# Nanobody mutations against the B5 domain of phenylalanine--tRNA ligase

An arginine just past a helix offers a binder a positive charge, a long flank to lean on and a backbone to hydrogen-bond with. It belongs to our target, the B5 domain of the phenylalanine--tRNA ligase beta subunit from Mesoplasma florum. All structures and binding outcomes here are computed, and none has been tested experimentally.

Target: NYDNVYSITLEKVQDILGIEITVEEIISLFRTLDIEISVKKSELTFTVDKNRTDLYGKNDLCEEIARLYGYDNIIE

Starting nanobody: QVQLVESGGGLVQAGGSLRLSCAASGSTISTYNIGWYRQAPGKQRDFLAVILDNGKTVYADSVKGRFTISRDNAKNTAYLQMNSLKVEDTAVYYCAAWPGGIRSPRYWGQGTQVTVSS

Computed backbone of the complex, before any changes:
């Protein structure tokens, strides 16, 4: 029962997605998901149950962040 | 408008424990995210921990397993329990609060000094 672990820097997220987002905003986007997050300065590490097939790499994390960010803006 | 006041800092031996408090006034913080940060001289302010309005917690890698964030909504106060302290934990510690949702910290305390001696 080995979990998948992914890391990405805040700068990389901002560069890939073309948005200004903070570590706190990213943490908040994952508030309802059963995903463990840990932070080292500006690098976020996500620990994801290996049964979660929609998060396989850095690009998948950026896509998930972008999707959740769009939902929060719409709901707001 | 929320006012935050940290307390509980001081001098402690390495390996020791300390509990910081962040007392809030001006508004009920039960619907806010509460974060703890620290800043050593000459360094940038570091994220340590957050407790979201729904109770989810996130920790910085450097403190995970040693520090515990919690809150007591009846007392309008958040806490940071710090165990197994190291000299490297020496810093001014700040609490911050912001409304739930996608937002940055909005309100900050003035900080409390923690000094860990070897």
């Amino acid at each position: 029962n080995y979990d998948n672990v992914y890391s990405i820097t805040l700068e990389k997220v901002q560069d890939i997605l073309g948005i200004e987002i903070t570590v706190e905003e990213i943490i908040s986007l994952f508030r309802t998901l059963d995903i463990e997050i840990s932070v080292k300065k500006s690098e976020l590490t996500f620990t994801v149950d290996k049964n979660r097939t929609d998060l396989y790499g850095k690009n998948d994390l950026c896509e998930e962040i972008a999707r959740l960010y769009g939902y929060d803006n719409i709901i707001e | 408008q929320v006012q935050l006041v940290e307390s509980g800092g001081g001098l402690v031996q390495a390996g020791g424990s300390l509990r910081l408090s962040c007392a809030a006034s001006g508004s009920t913080i039960s619907t806010y995210n509460i974060g703890w940060y620290r800043q050593a001289p000459g360094k940038q302010r570091d994220f340590l921990a957050v407790i979201l309005d729904n109770g989810k917690t996130v920790y910085a890698d450097s403190v995970k397993g040693r520090f515990t964030i919690s809150r007591d909504n009846a007392k309008n106060t958040a806490y940071l329990q710090m165990n197994s302290l190291k000299v490297e934990d020496t810093a001014v510690y700040y609490c911050a609060a912001w409304p739930g949702g996608i937002r940055s910290p909005r309100y900050w305390g003035q900080g409390t000094q923690v000094t860990v001696s070897s």

Numbering is sequential along each chain, with no antibody scheme. The binder's CDR2 surrounds that arginine, the target's Arg31, while its CDR3 lies along the helix bearing the target's Glu24 and Glu25. Each round mutates the binder's parent sequence, meaning the best design so far.

## Lys56Arg

If Lys56Arg were the only difference from the parent sequence, would predicted binding stay the same?

No, it would decrease. In CDR2, Lys56 rests against the target's Arg31 and hydrogen-bonds to the backbone of its Leu33 and Ile35. Arginine keeps the charge, but its broader tip may fit less easily. The variant cannot be placed reliably, so its contacts are unknown.

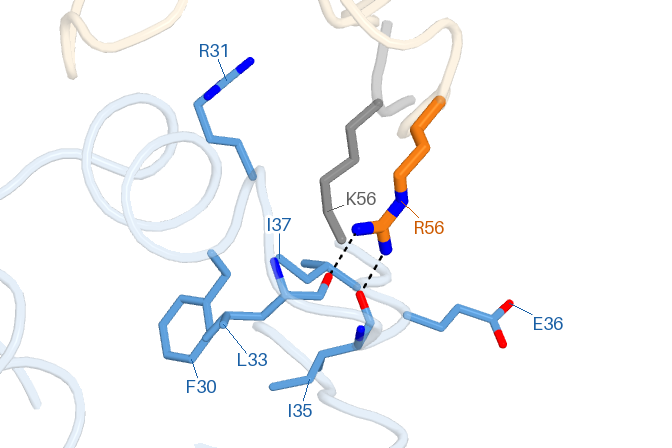
Lys56Arg near the target's Arg31, Leu33 and Ile35, with the old side chain gray, the new one orange and target residues blue. Dashes in these pictures mark polar contacts in a single prediction; the text counts only contacts that most of the models share.

## Lys56Arg/Ser104Ala

How does Lys56Arg/Ser104Ala affect predicted binding?

Unfavourably: binding suffers. Ser104 in CDR3 only grazes the target's Thr22, and alanine removes its hydroxyl. The placement is again uncertain, and Lys56Arg could account for the loss by itself.

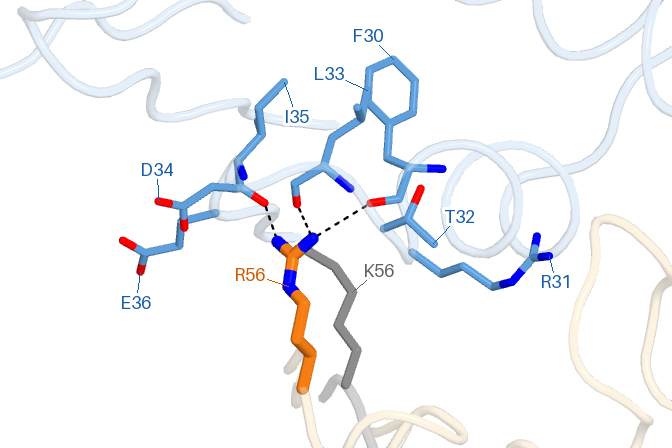
Lys56Arg beside the target's Arg31, Leu33 and Ile35.

## Lys56Gln/Ser104Leu

True or false: Lys56Gln/Ser104Leu is predicted to outperform the parent sequence.

False, it falls far behind, with no dependable binding mode. Shorter, neutral glutamine may miss the target backbone that lysine reaches, while leucine puts a greasy group near the target's polar Thr22.

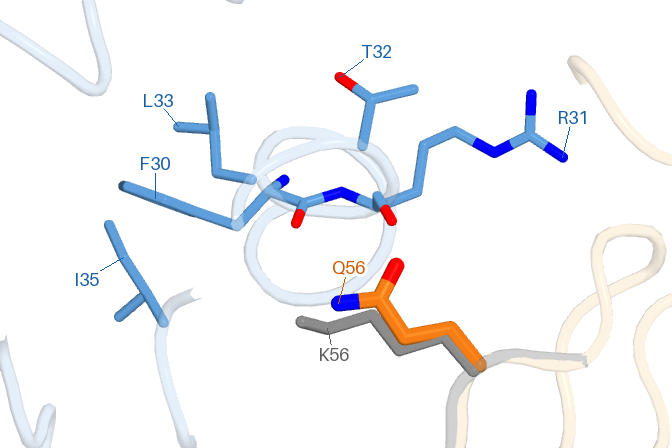
Lys56Gln, overlaid on the parent's pose, near the target's Arg31, Leu33 and Ile35.

## Leu52Phe/Tyr59Leu

Does Leu52Phe/Tyr59Leu make the modelled binder stick better?

No, it makes binding worse, and the pose is unresolved. In CDR2, Leu52 nestles against the target's Ile27 and Arg31, where a rigid ring may be too bulky. Tyr59 pairs backbone to backbone with the target's Val39. Either mutation could be responsible.

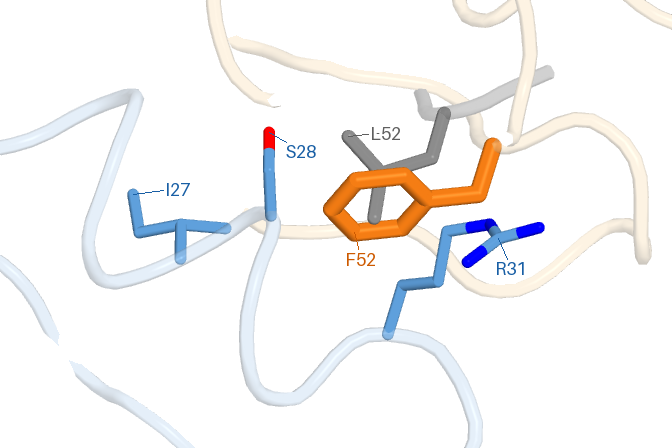
Leu52Phe beside the target's Ile27, Ser28 and Arg31.

## Val58Met/Gly101Asp

Would Val58Met/Gly101Asp leave predicted binding unchanged?

No, it would drop sharply. Val58 in CDR2 fits against the target's Ile27 and Ile37, and the backbone of Gly101 in CDR3 hydrogen-bonds to the target's Ser28. No trustworthy pose emerges, but methionine may overfill the hydrophobic patch, and aspartate brings negative charge toward an acidic surface.

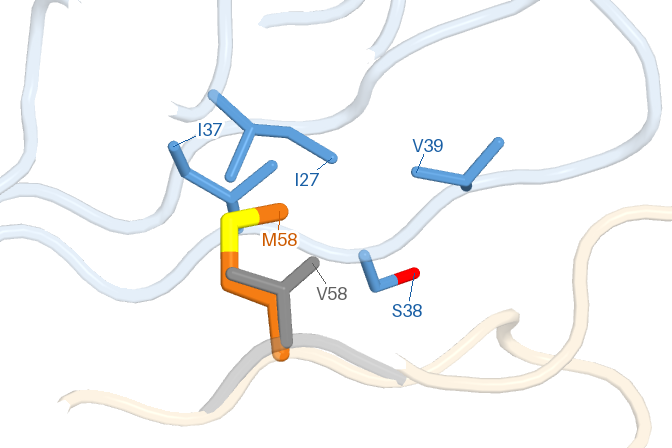
Val58Met, overlaid on the parent's pose, near the target's Ile27, Ile37 and Val39.

## Gly101Ile

What is the computed effect of Gly101Ile on binding?

It is unfavourable, and the binder's position becomes uncertain. A branched, hydrophobic side chain may disturb the backbone bond to the target's Ser28 while offering nothing to the polar surroundings.

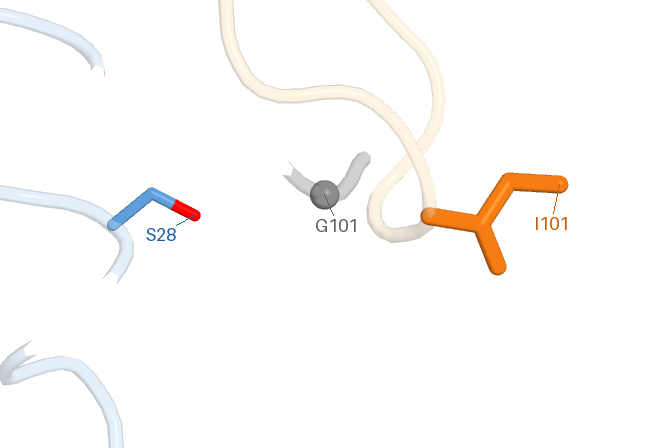
Gly101Ile beside the target's Ser28.

## Tyr59Ser

True or false: Tyr59Ser is expected to bind better than the parent sequence.

False, it does far worse and finds no reliable pose. Serine could make the same backbone bond to the target's Val39, so that contact does not explain the loss. The tyrosine side chain may instead support the binder's own fold.

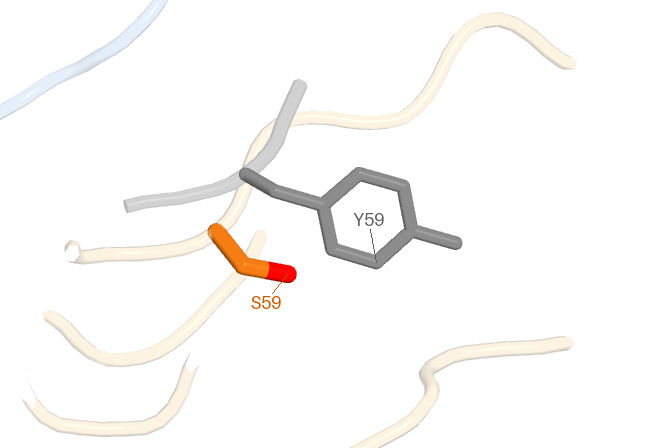
Tyr59Ser, with no target residue close enough to draw.

## Val58Asn/Tyr59Met

Does Val58Asn/Tyr59Met improve the predicted grip?

No, it weakens it greatly, leaving the placement in doubt. Asparagine puts a polar amide where valine meets the target's Ile27 and Ile37, probably a poor match. Tyr59 is replaced too, so the blame cannot be divided.

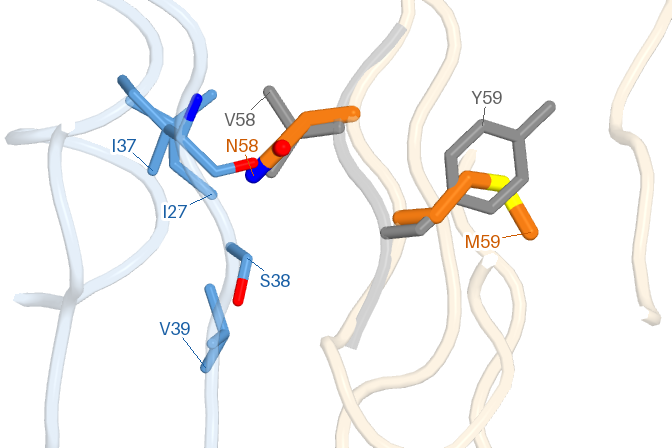
Val58Asn/Tyr59Met, overlaid on the parent's pose, near the target's Ile27, Ile37 and Val39.

## Lys56Arg/Pro105Ser

With Lys56Arg/Pro105Ser, would predicted binding remain the same?

Yes, roughly, so the parent sequence stays. Arg56 keeps lysine's contacts and adds a hydrogen bond to the backbone of the target's Phe30. Ser105 in CDR3 gives up proline's contact with the target's Glu24, and the backbone bond between the binder's Tyr59 and the target's Val39 disappears. Since Lys56Arg alone does worse, serine seems to compensate, perhaps by loosening the loop.

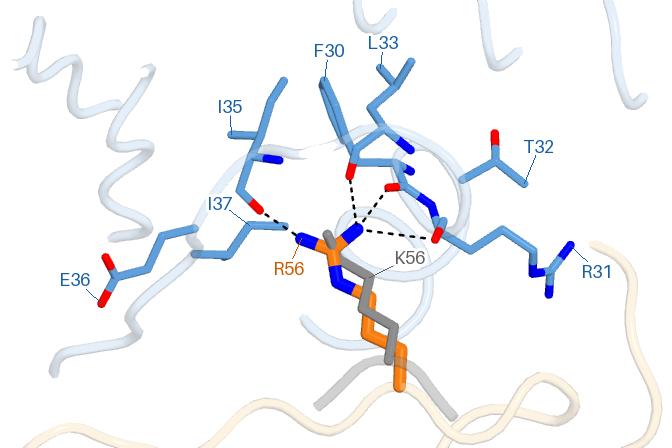
Lys56Arg near the target's Phe30, Leu33 and Ile35.

## Arg106Tyr

How would you characterise the predicted effect of Arg106Tyr?

Favourable: binding improves, and this variant becomes the parent sequence. Neither residue makes a lasting target contact in this comparison, so contacts do not explain the gain. Tyrosine may help organise CDR3.

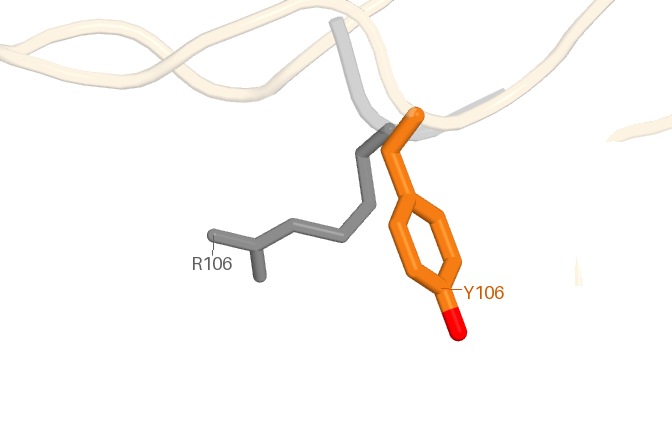
Arg106Tyr, with no target residue close enough to draw.

## Asn33Ile/Ile102Asp

True or false: Asn33Ile/Ile102Asp beats the parent sequence in the prediction.

False, it trails badly, without a credible pose. Asn33 in CDR1 just brushes the target's Ser28, whereas Ile102 in CDR3 lies against its Glu25, Leu29 and Asp72. Aspartate plausibly sacrifices hydrophobic contact and repels those acids, though it is not tested alone.

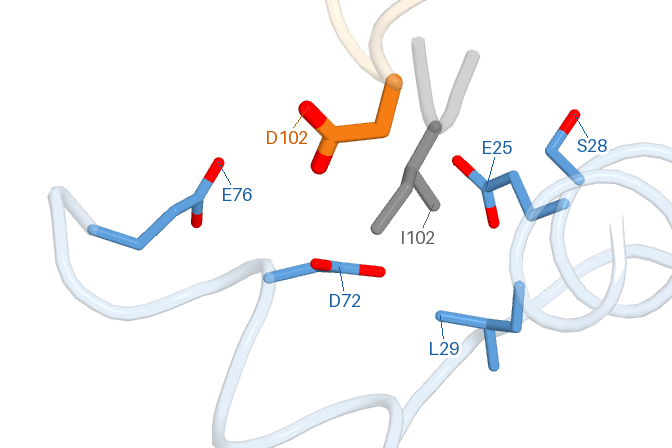
Ile102Asp, overlaid on the parent's pose, near the target's Glu25, Leu29 and Asp72.

## Tyr59Phe/Ser104Asn

Is Tyr59Phe/Ser104Asn expected to make the binder hold tighter?

No, binding gets much worse. Phe59 retains the backbone bond to the target's Val39. Asn104 keeps the hydrogen bond that Ser104 now makes to the target's Thr22, and also touches its Glu25. These contacts leave the loss unexplained.

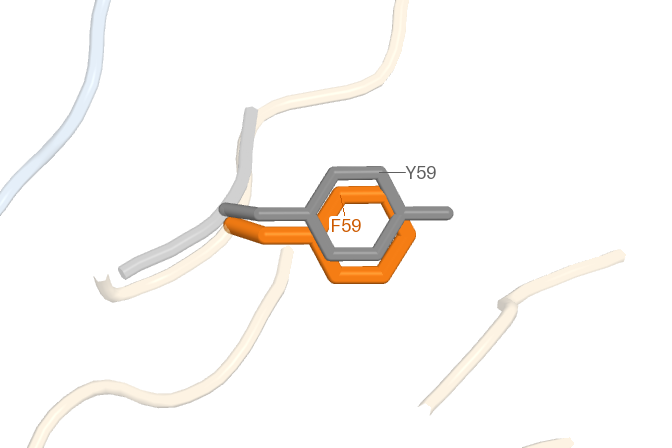
Tyr59Phe, with no target residue close enough to draw.

## Tyr59Arg/Gly101Pro

If Tyr59Arg/Gly101Pro were the only change, would computed binding hold level?

No, it would decrease. Arg59 merely skims the target's strand around Val39, losing the backbone bond. Proline, which stiffens the loop and has no amide hydrogen, loses glycine's bond to the target's Ser28. A new salt bridge from the binder's Arg103 to the target's Asp72 apparently cannot compensate.

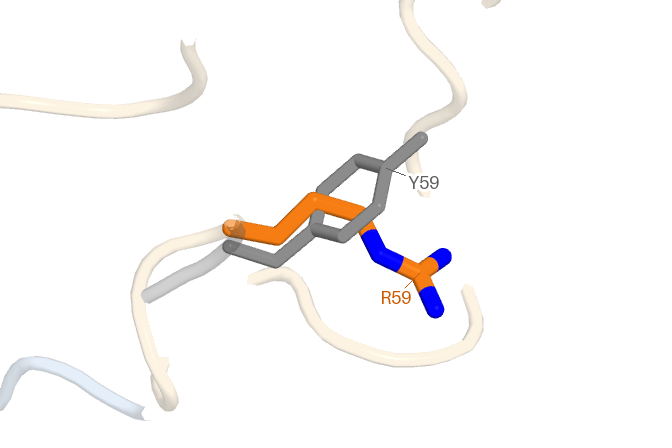
Tyr59Arg, with no target residue close enough to draw.

## Val50Ser/Ser104Arg

What does Val50Ser/Ser104Arg do to predicted binding?

Binding suffers heavily, and the pose is undetermined. Serine shrinks the hydrophobic surface that Val50 in CDR2 presents to the target's Ile27. Arginine might suit the nearby acids, but may be too long to keep Ser104's bond to the target's Thr22.

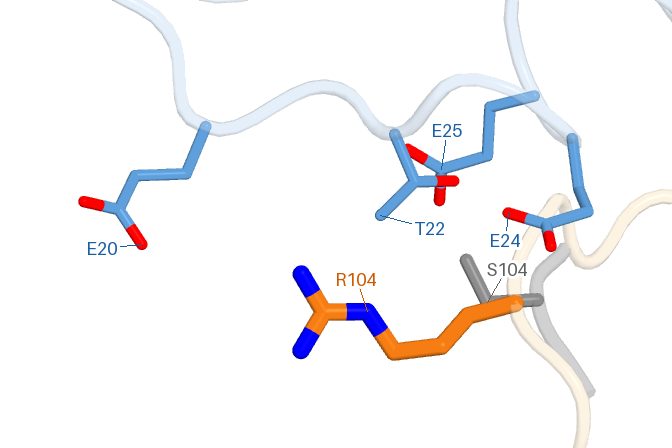
Ser104Arg, overlaid on the parent's pose, near the target's Thr22, Glu24 and Glu25.

## Gly101Pro/Arg103Leu

True or false: Gly101Pro/Arg103Leu would outperform the parent sequence in modelled binding.

False, it underperforms by a wide margin and cannot be docked convincingly. Proline again threatens the bond to the target's Ser28. Arg103 in CDR3 only lightly meets the target's Glu24 and Glu25, but leucine removes a charge that may attract them.

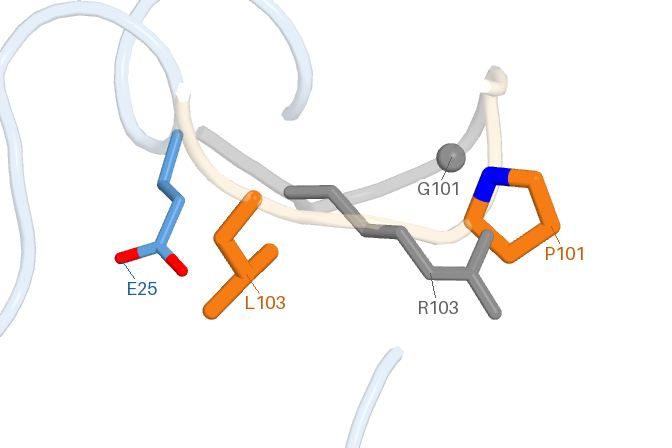
Gly101Pro/Arg103Leu, overlaid on the parent's pose, near the target's Glu25.

## Trp98Phe/Gly100Asn

Does Trp98Phe/Gly100Asn help the binder stick, by prediction?

Yes, it improves binding, and both CDR3 mutations join the parent sequence. Phe98 keeps tryptophan's contact with the target's Glu24, and Asn100 reaches the target's Arg31, where glycine has no stable contact. The binder's Phe47 and Val50 also close on that glutamate, suggesting that the smaller ring lets the helix settle differently. The gain comes despite lost contacts at the binder's Lys56, Tyr59 and Pro105, and neither mutation can be credited alone.

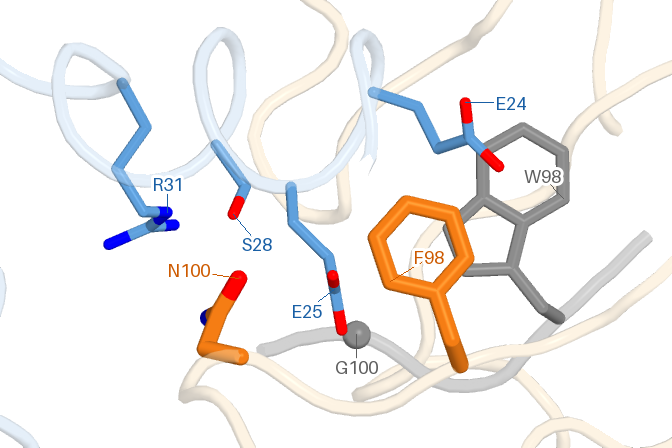
Trp98Phe/Gly100Asn near the target's Glu24, Glu25, Ser28 and Arg31.

## Leu52His/Gly101Glu

Would predicted binding stay the same with Leu52His/Gly101Glu?

No, it would fall steeply, with no settled pose. Histidine puts a polar ring where leucine fits against the target's Ile27, Ser28 and Arg31. Gly101 now lies at the fringe of the target's Glu25 and Asp72, which would probably repel glutamate.

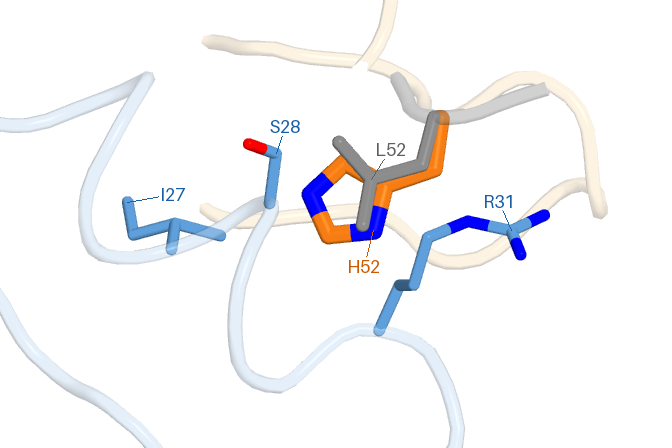
Leu52His, overlaid on the parent's pose, near the target's Ile27, Ser28 and Arg31.

## Asp53Phe/Tyr106Asn

How does computed binding respond to Asp53Phe/Tyr106Asn?

Very unfavourably, and the placement is unreliable. Phenylalanine cannot form the salt bridge between Asp53 in CDR2 and the target's Arg31. In this parent sequence, Tyr106 hydrogen-bonds to the target's Thr22 and Glu24 and leans on its Glu24 and Glu25, a span probably beyond asparagine.

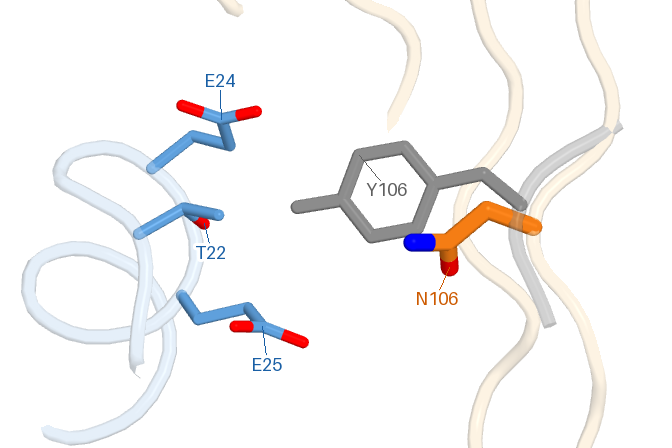
Tyr106Asn, overlaid on the parent's pose, near the target's Thr22, Glu24 and Glu25.

## Gly101Lys/Ile102Val

True or false: Gly101Lys/Ile102Val is predicted to outperform the parent sequence.

True, and both mutations are kept. Lys101 forms a salt bridge with the target's Glu76, so a long, positive side chain seems to suit this acidic edge. Val102 keeps isoleucine's contacts with the target's Ile21, Glu25 and Tyr69 and adds its Leu29, while the binder's Arg103 reaches the target's Ile19. The credit belongs to the pair.

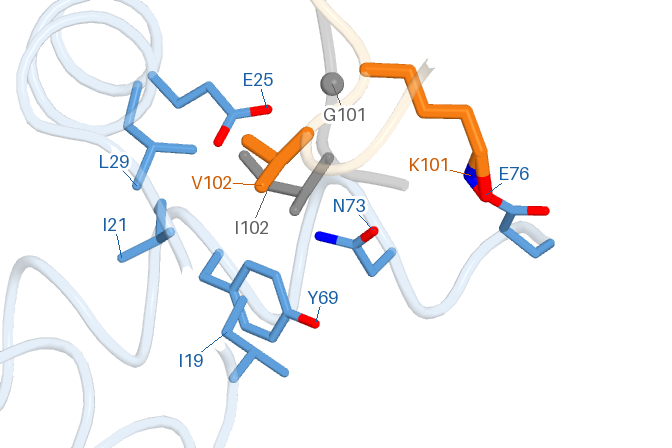
Gly101Lys/Ile102Val near the target's Ile21, Glu25, Leu29, Tyr69 and Glu76.

## What this target wants from a binder

The best design carries Trp98Phe/Gly100Asn/Gly101Lys/Ile102Val/Arg106Tyr, all in CDR3. It is predicted to bind far better than the start, with moderate confidence in the interface.

Its sequence: QVQLVESGGGLVQAGGSLRLSCAASGSTISTYNIGWYRQAPGKQRDFLAVILDNGKTVYADSVKGRFTISRDNAKNTAYLQMNSLKVEDTAVYYCAAFPNKVRSPYYWGQGTQVTVSS

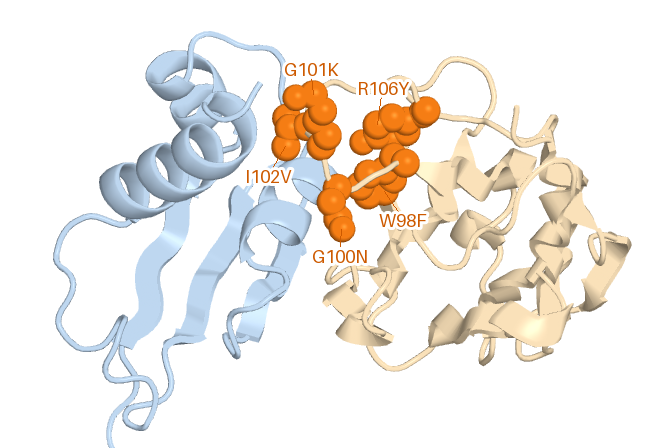
The whole final complex, with the target pale blue, the binder pale orange and side chains that differ from the start as orange spheres.

The predictions favour leaving CDR2 intact. Its aliphatic Val50, Leu52 and Val58 cover the target's Ile27, Asp53 pairs with the target's Arg31, and Asn54 and Lys56 hydrogen-bond to the backbone of the target's loop there. In the framework, Tyr37 and Phe47 meet the target's helix, while Asp61 and Lys64 engage its strand at Val39 and Glu36.

In CDR3, they favour aromatic rings at 98 and 106 against the target's Glu24 and Glu25, asparagine at 100 beside its Arg31, lysine at 101 toward its Glu76, and a compact hydrophobic residue at 102.

They disfavour acids at binder positions 101 and 102, isoleucine or proline at 101, polar or bulkier residues over the target's Ile27, and replacing the binder's Tyr59 or Ser104. Most of these warnings come from paired mutations, so they are less certain for any single position.